The target is adenosylcobinamide kinase from Halobacillus: MEKPMLTVVIGGVRSGKSRTAEKAAADTGKHRLHYIAAGVDTDEEMRRRIHHHQKSRENSMHTWVLHEHPVRPSEASFPDGSVVLLDCLTTWATNEWMEMGGDGNVEALVTGMMDEMDRLSKRADQLIIVSNDLFSDAADHPPAIEEYLQLLGALHVKLVSMADYAYHMQFGHAQLKKGPSL

Starting nanobody (both chains are numbered sequentially): QVQLVESGGGLVQPGGSLRLSCVASGFSFLSSNVLPMGWFRQAPGKEREGLSLINGNTAGRTSYSDSVKGRFTISRDNAKNTVYLQMNSLKPEDTAVYYCVAVGLEESGIVTYWGQGTQVTVSS

A model of the two together, with the target as the first chain:
């Protein structure tokens, strides 16, 4: 049995990270691809993209199945061995943080979210996670904001450590930062 | 350019009410709907205190500091790109400059935006 693969794509807004992740999913050759949306705006944008692709081709090579899971994405229903794209870690972490009232134990949240990713990764043949750059300005941050930023930082460190491939978007192009050259 | 502009401050008697508004402009519509926004305040001689946060993506999940819980209500109108703070049962210790904050996603990463502040004075 080949090991399930975890890929992470990190970049800023409008960096092409979602397009890169979608291409990575499509390049697996699977006809049915699964998209887990953590955000309402992400969900609506993806619905528009799916509709546009379906409308422009009668026999599309790929069909996207949309799953809406602001929290607990491991509860998404998809067949074992599927290709799954989670968009995005930043939005998902924000949702989990706010569900706990914005004052939850950061360590417990990180552990729980990493367990969610592990469960997804074991069910999927490929799991692709999109996230954002974590560079923060030098602004003075109140304790609640600092705690939130610590959550995001810890998740990204652990995600990259867990991933088989990590890409960072620079100037509209994906740069491989972890994993074998293709 | 992203800007946050607060309004609705002023002078009010103890037990009174005020409603603050924070209008965001130049903000990426994608960023404004996925990350927390909220209200902070700074009283003379004190450190900046977090009051309330709101997340629009999970049914408007909110949080409140113990000092304002039950008296203040945060809400968001995404169509108007505006966050509100309804302040009831105001006390003299609520006197402060109130700041709107937003955590935004930009091409360079995560940025924290602050408004210029609006003065609230609770006095007999």
């Amino acid at each position: 049995m080949e090991k399930p693969m975890l890929t992470v794509v990190i970049g800023g807004v409008r960096s092409g990270k979602s397009r890169t992740a979608e291409k990575a999913a499509a390049d697996t050759g699977k006809h049915r691809l699964h998209y887990i949306a953590a955000g309402v705006d992400t969900d609506e944008e993806m619905r528009r993209r799916i509709h546009h692709h379906q409308k422009s081709r009668e026999n599309s090579m790929h069909t996207w199945v949309l799953h809406e899971h602001p929290v607990r994405p491991s509860e998404a229903s998809f067949p074992d061995g599927s290709v799954v794209l989670l968009d995005c870690l930043t939005t998902w972490a924000t949702n989990e943080w706010m569900e706990m009232g914005g004052d939850g134990n950061v360590e417990a949240l990180v552990t729980g979210m990493m367990d969610e990713m592990d469960r997804l990764s074991k069910r999927a043949d490929q799991l692709i996670i999109v996230s954002n750059d974590l560079f923060s300005d030098a602004a003075d941050h109140p304790p609640a904001i600092e705690e939130y930023l610590q959550l995001l930082g810890a998740l990204h460190v652990k995600l990259v450590s867990m991933a088989d491939y990590a890409y960072h978007m620079q100037f509209g192009h994906a740069q491989l930062k972890k994993g074998p050259s293709l | 350019q992203v800007q946050l502009v607060e309004s609705g401050g002023g002078l009010v008697q103890p037990g009174g009410s005020l409603r603050l508004s924070c209008v965001a402009s130049g903000f990426s519509f994608l960023s404004s709907n996925v990350l927390p926004m909220g209200w902070f305040r700074q009283a003379p001689g004190k450190e900046r205190e977090g009051l309330s946060l709101i997340n629009g993506n999970t049914a408007g999940r909110t949080s409140y500091s113990d000092s304002v819980k039950g008296r203040f209500t945060i809400s968001r109108d995404n169509a108007k790109n505006t966050v509100y703070l309804q302040m009831n049962s105001l006390k003299p210790e609520d006197t402060a400059v109130y700041y709107c904050v937003a955590v935004g996603l930009e091409e360079s990463g995560i940025v924290t935006y602050w408004g210029q502040g609006t003065q609230v004075t609770v006095s007999s």

All structures and outcomes here came from computational prediction, and none was measured in a lab.

## Round 1

Arg61Tyr + Leu105Tyr left predicted affinity about level, so the starting nanobody remained the working design. In CDR2, Arg61 had formed a salt bridge with target Glu99, whereas the tyrosine lay against target Val71, Asn95, Met98 and Glu99. In CDR3, Tyr105 kept the leucine's contact with target Asn132 and added Val13. The broader packing may have only offset the lost charge pair.

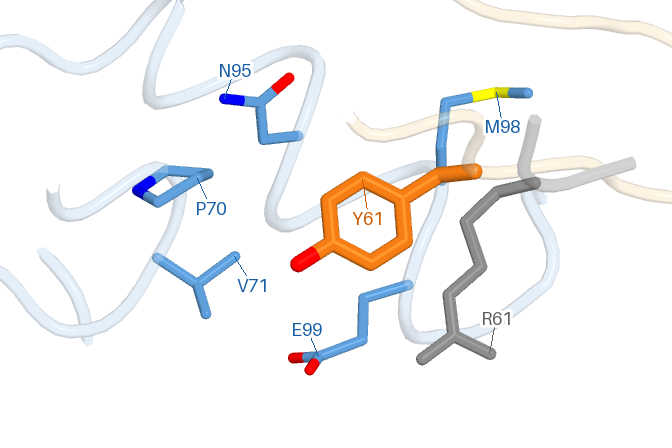
Arg61Tyr near target Val71, Asn95, Met98 and Glu99, with the old side chain gray, the new one orange and target residues blue. The close-ups each come from a single predicted structure, whose polar contacts are dashed; the description keeps to bonds found in a majority of the models.

## Round 2

With Leu105Ala + Glu107Gly, predicted affinity decreased, and the pair was dropped. Shortening these CDR3 side chains removed Leu105's packing against target Asn132 and Glu107's salt bridge to target Arg14, leaving only glancing contact with the target's Gly12–Val13 loop. Either loss could have mattered, as could the flexibility of glycine.

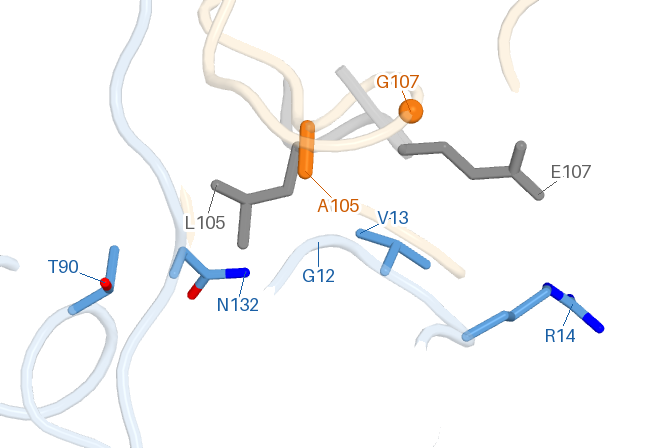
Leu105Ala + Glu107Gly beside target Val13, Arg14 and Asn132.

## Round 3

Asn55Ile + Asn57Tyr, both in CDR2, decreased predicted affinity sharply and were discarded. Asn55 had hydrogen-bonded to target Asn95 and rested against Met98, while Asn57 only grazed the target. Isoleucine cannot make that side-chain bond, which is a plausible cost, but the variant could not be placed reliably enough to read its contacts.

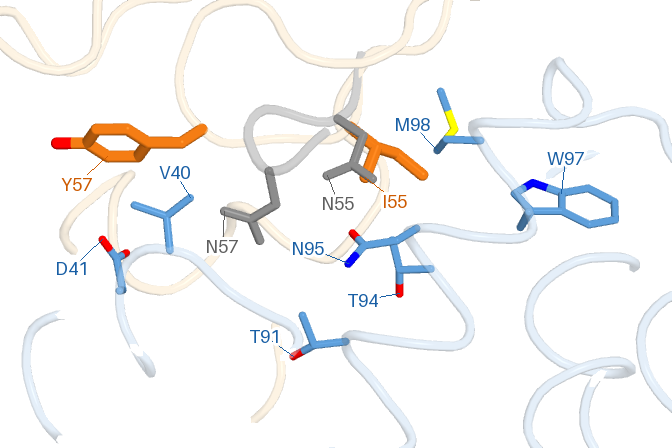
Asn55Ile + Asn57Tyr laid onto the earlier pose, near target Val40, Thr91, Asn95 and Met98.

## Round 4

Val34His + Glu107Tyr + Ser108Met decreased predicted affinity and were not kept. His34 in CDR1 gained a hydrogen bond to target Thr91, and Met108, like the serine, stayed at the fringe of the interface. Tyr107 still reached target Arg14, but through a hydrogen bond instead of a salt bridge. Together with round 2, this hinted that the negative charge was useful, though neither round isolated it.

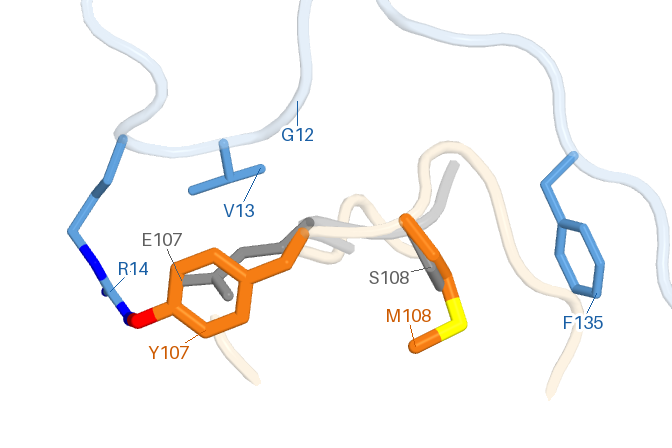
Glu107Tyr + Ser108Met with target Gly12, Val13, Arg14 and Phe135.

## Round 5

Pro36Phe + Gly109Arg + Thr112Val brought a large increase in predicted affinity, and this variant became the working design. Pro36 in CDR1 had sat against target Thr94 and Tyr148. Phenylalanine reached Trp97, Ile145 and Tyr148, a hydrophobic patch on the target's helices that suits an aromatic ring.

In CDR3, Gly109 had offered almost no contact, whereas arginine lay against target Phe135 and formed a salt bridge with Asp137. Val112 gave up the threonine's hydrogen bonds to target Asp137 and His141 and packed against His141 instead. Nearby, binder Glu107 gained a backbone hydrogen bond with target Val13. Filling the hydrophobic patch is an attractive explanation, but the three changes came together and share the credit.

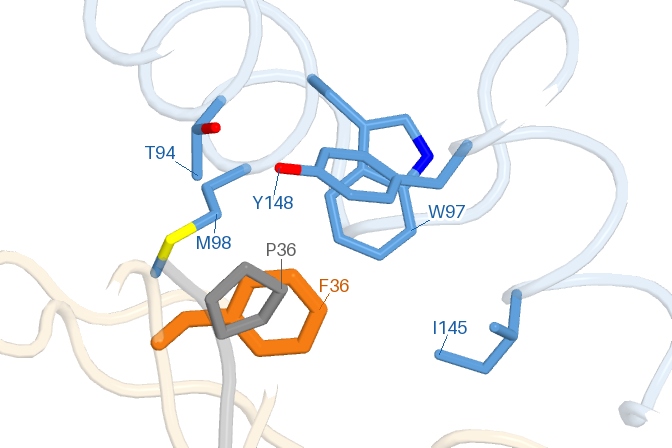
Pro36Phe among target Thr94, Trp97, Ile145 and Tyr148.

## Round 6

After Asn57Gly + Thr58Ala + Leu105Ala, predicted affinity was essentially unchanged, and the working design stood. Binder position 57 lost its packing against target Val40, position 58 remained marginal, and Ala105 only brushed target Val13 and Asn132, where leucine had packed. Those contacts seemed dispensable, pointing to Glu107Gly as the likelier cost in round 2, although the background differed.

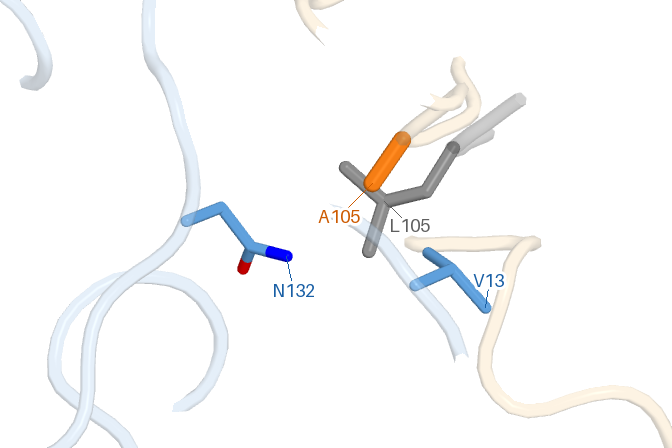
Leu105Ala next to target Val13 and Asn132.

## Round 7

Ser32Gly + Arg109His made no real difference to predicted affinity and were set aside. Ser32 in CDR1 had only skimmed target Asp41, so glycine had little to lose. His109 still lay against target Phe135 but lacked the salt bridge to Asp137, suggesting that this charge pair was not essential.

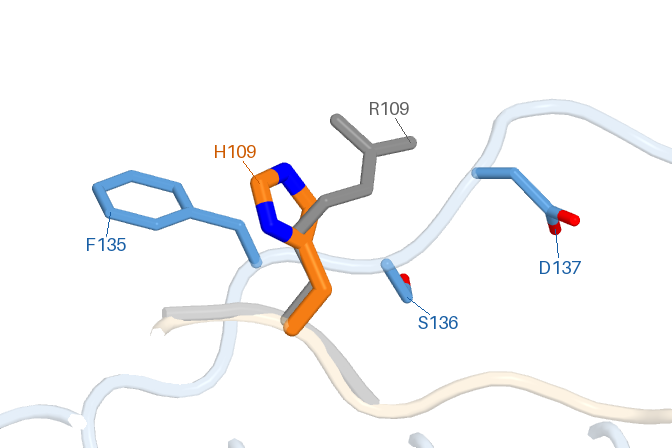
Arg109His alongside target Phe135, Ser136 and Asp137.

## Round 8

Leu30Ser + Arg61Leu + Val103Ile held predicted affinity steady and were not adopted. Binder position 30 stayed peripheral. Arg61, which in the working design leaned on target Pro70, gave way to a leucine against target Asn95. Ile103 in CDR3 firmed up a faint contact with target Ile145, but these modest adjustments brought no net benefit.

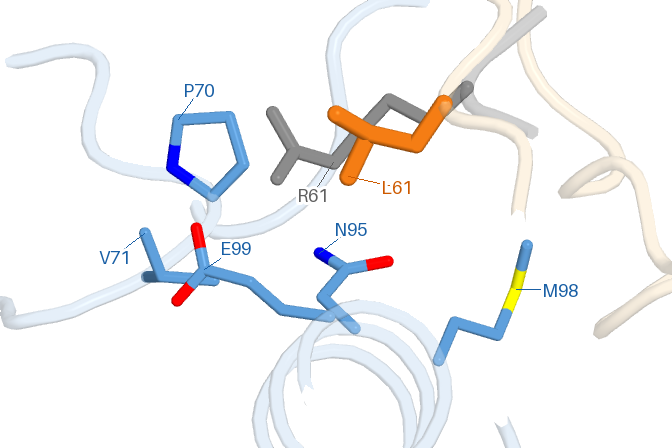
Arg61Leu near target Pro70, Asn95 and Glu99.

## Round 9

Val103Tyr + Ser108Gly caused a steep decrease in predicted affinity and were rejected. Tyr103 hydrogen-bonded to target His141 and packed against it and Ile145, while Gly108 lost the serine's hydrogen bond to target Asp133. Elsewhere, binder Leu35, Phe40 and Arg48 lost contact with target Thr90, Ala144 and Pro142, respectively. The bulky tyrosine may have made its own contacts at its neighbours' expense, and glycine may have loosened CDR3.

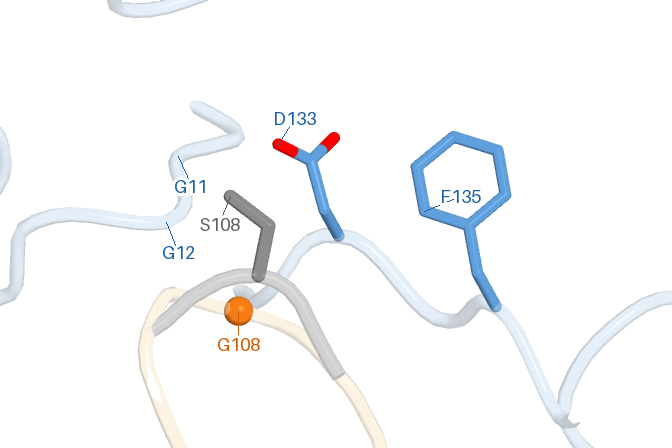
Ser108Gly with target Gly12, Asp133 and Phe135.

## Round 10

With Ser31Phe + Ser108Gln, predicted affinity hardly moved, and neither change was kept. Binder position 31 made no lasting contact with either side chain. Gln108 stayed against target Asp133 without the serine's hydrogen bond, so losing that bond alone probably did not explain round 9.

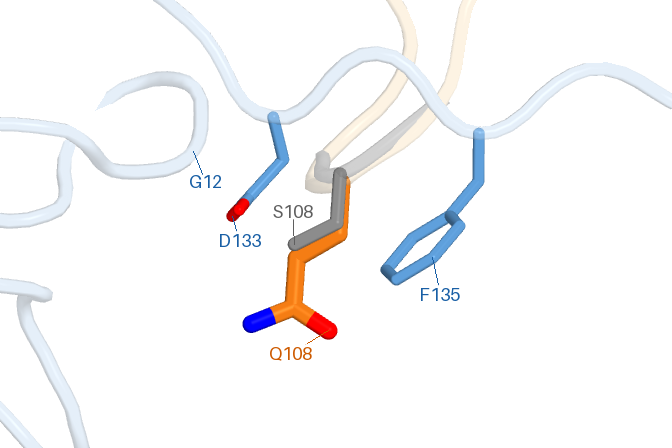
Ser108Gln beside target Gly12, Asp133 and Phe135.

## Round 11

Phe36Gln + Leu53Phe + Asn57His greatly decreased predicted affinity and were dropped. The nanobody shifted on the target. Gln36 left the hydrophobic patch and hydrogen-bonded to the backbone of target Ala144. In CDR2, position 53 moved from target Trp97 and Met98 to Pro142 and Pro143, and position 57 from target Val40 to Met98. A polar residue at 36 and a larger one at 53 may have undone the fit around target Trp97.

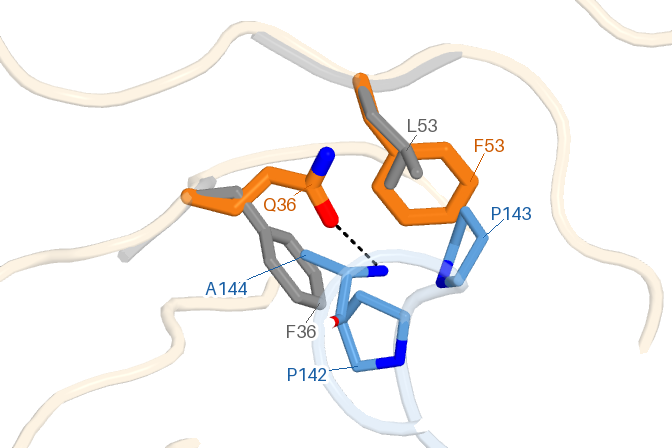
Phe36Gln + Leu53Phe near target Pro142, Pro143 and Ala144, with the old binder laid onto the new pose.

## Round 12

For Ser31Lys + Phe36Trp + Ile110His, the decrease in predicted affinity was large, so the working design stayed. Lys31 made no stable contact, and Trp36 reached the same target residues as phenylalanine. Ile110 had nestled against target Leu134 and Leu149 while pairing its backbone with Phe135. His110 lost all of this and met target Leu152 instead, and binder Arg109 lost its salt bridge. A polar ring probably suited that leucine-lined site poorly, though tryptophan's bulk could also have contributed.

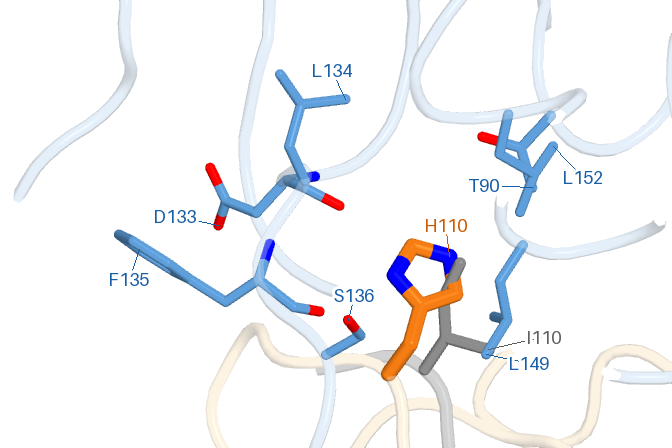
Ile110His among target Leu134, Phe135, Leu149 and Leu152.

## Round 13

Phe36Tyr + Asn57Phe + Thr62Ile decreased predicted affinity substantially and went no further. Tyr36 kept target Trp97 and Tyr148 but lost Ile145, Phe57 came away from target Val40, and binder position 62 remained marginal. Since losing the Val40 contact was tolerated in round 6, a hydroxyl in the hydrophobic patch is a reasonable suspect. So is the ring at 57, as every variant carrying one fared badly.

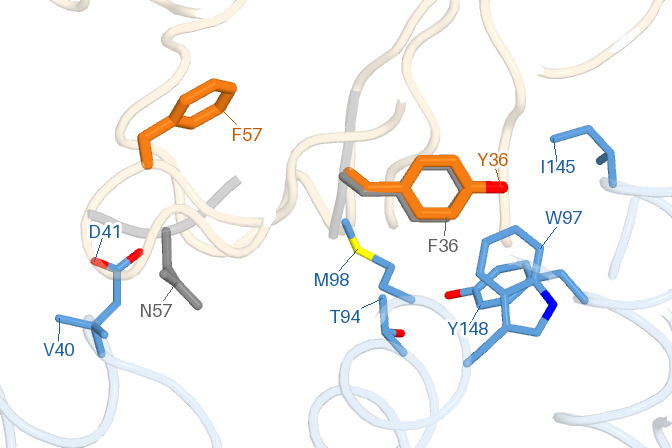
Phe36Tyr + Asn57Phe with target Val40, Trp97, Ile145 and Tyr148.

## Round 14

Asn33Tyr + Leu53Trp + Ile54Phe produced a large decrease in predicted affinity and were discarded. Tyr33 kept the contact with target Val13, and Phe54 had no steady partner. Trp53 touched target Met98 and Glu99, abandoning the leucine's contact with Trp97. Binder Phe36 also lost target Ile145, and binder Asn55 and Ser63 lost target Met98. The larger CDR2 residues may have disturbed the packing across this whole face.

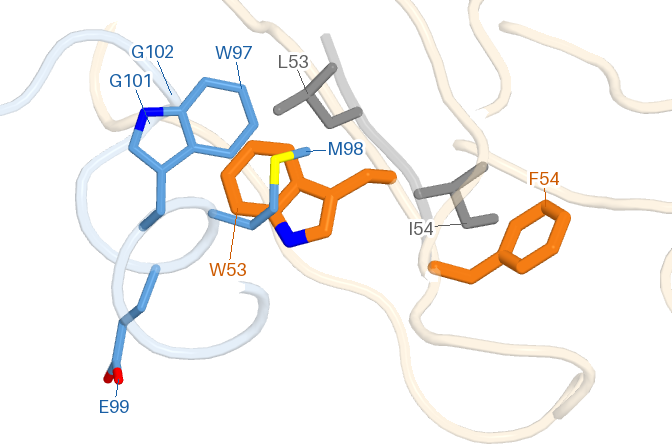
Leu53Trp + Ile54Phe near target Trp97, Met98 and Glu99.

## Round 15

Ser31Arg + Arg109Met left predicted affinity much as it was and were not carried forward. Binder position 31 again found no steady partner. Met109 lay along target Phe135 and Ser136, with no charge to offer Asp137. As in round 7, covering Phe135 appeared to be sufficient.

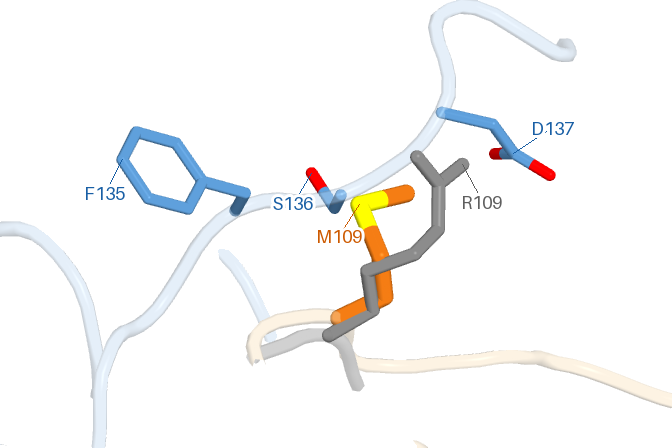
Arg109Met alongside target Phe135, Ser136 and Asp137.

## Round 16

With Val103Tyr + Ser108Lys + Val111Phe, predicted affinity decreased sharply, and the set was rejected. Lys108 lost the serine's hold on target Asp133, and Phe111 stayed out of the interface. Tyr103 again bonded to target His141, and again binder Leu35 and Phe40 lost target Thr90 and Ala144. Binder Ile110 also parted from target Leu149. The repeated pattern suggested that tyrosine was too large at 103, although both rounds also changed position 108.

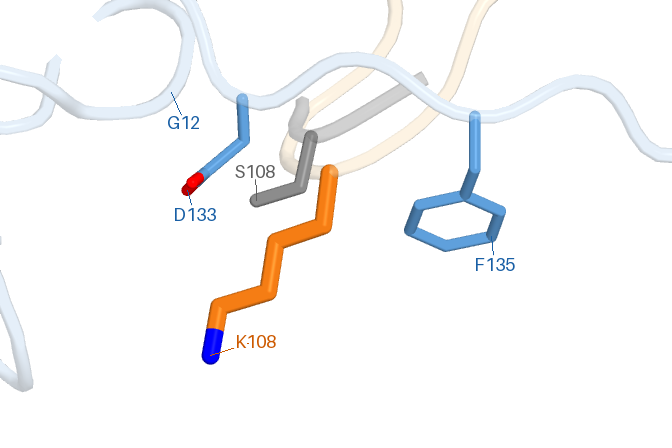
Ser108Lys near target Gly12, Asp133 and Phe135.

## Round 17

Arg61Leu + Ser108Thr increased predicted affinity, and both entered the working design. Leu61 exchanged target Pro70 for Asn95, as in round 8. Thr108 lost the serine's hydrogen bond to target Asp133 but still packed there, and it added packing and a backbone hydrogen bond with target Phe135. Its branched side chain may favor an extended backbone suited to that pairing. Arg61Leu had earlier been part of a neutral set, so threonine is the likelier contributor, but neither was tested alone.

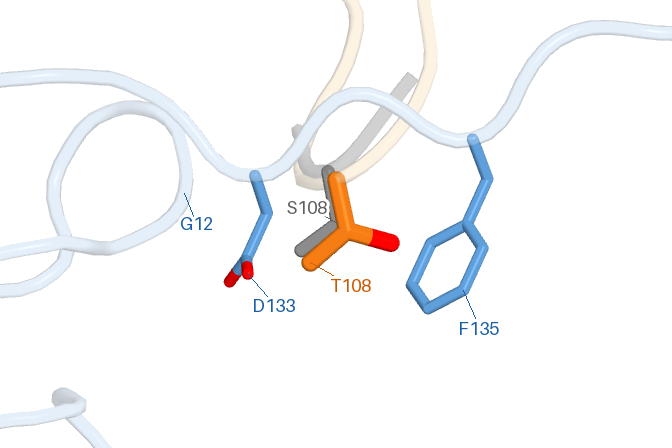
Ser108Thr beside target Gly12, Asp133 and Phe135.

## What the predictions favor

The best design overall carried Pro36Phe + Arg61Leu + Ser108Thr + Gly109Arg + Thr112Val, with a confidently modelled interface and a large increase in predicted affinity over the start.

Its sequence: QVQLVESGGGLVQPGGSLRLSCVASGFSFLSSNVLFMGWFRQAPGKEREGLSLINGNTAGLTSYSDSVKGRFTISRDNAKNTVYLQMNSLKPEDTAVYYCVAVGLEETRIVVYWGQGTQVTVSS

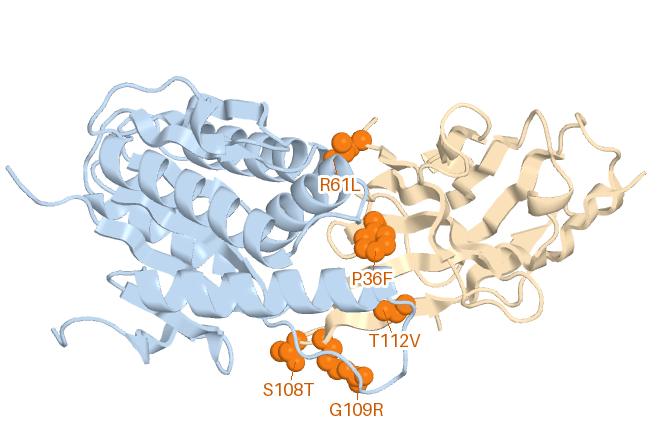
The final complex, with the target pale blue, the binder pale orange and side chains that differ from the start as orange spheres.

Because changes were always grouped, preferences at single positions are inferences. On the target's helices, the predictions favor closely fitted hydrophobic residues: binder Phe36 against target Trp97, Ile145 and Tyr148, and binder Leu53 against target Trp97 and Met98. Beside them, binder Asn55 supplies a hydrogen bond to target Asn95, while framework Phe40, Arg48 and Trp114 cover target Pro142.

In CDR3, they favor backbone pairing with target Phe135 through Thr108 and Ile110, with the isoleucine's side chain against target Leu134 and Leu149. Glutamate looks worth keeping at binder position 107. Position 109 accepts arginine, histidine or methionine over target Phe135, and positions 30 to 32 and 105 appear tolerant.

The predictions disfavor variants with glutamine, tyrosine or tryptophan at 36, rings at 53 or 57, tyrosine in place of valine or isoleucine at 103, and histidine at 110. A new hydrogen bond or a bigger side chain did not pay off in variants that disrupted the hydrophobic fit already in place.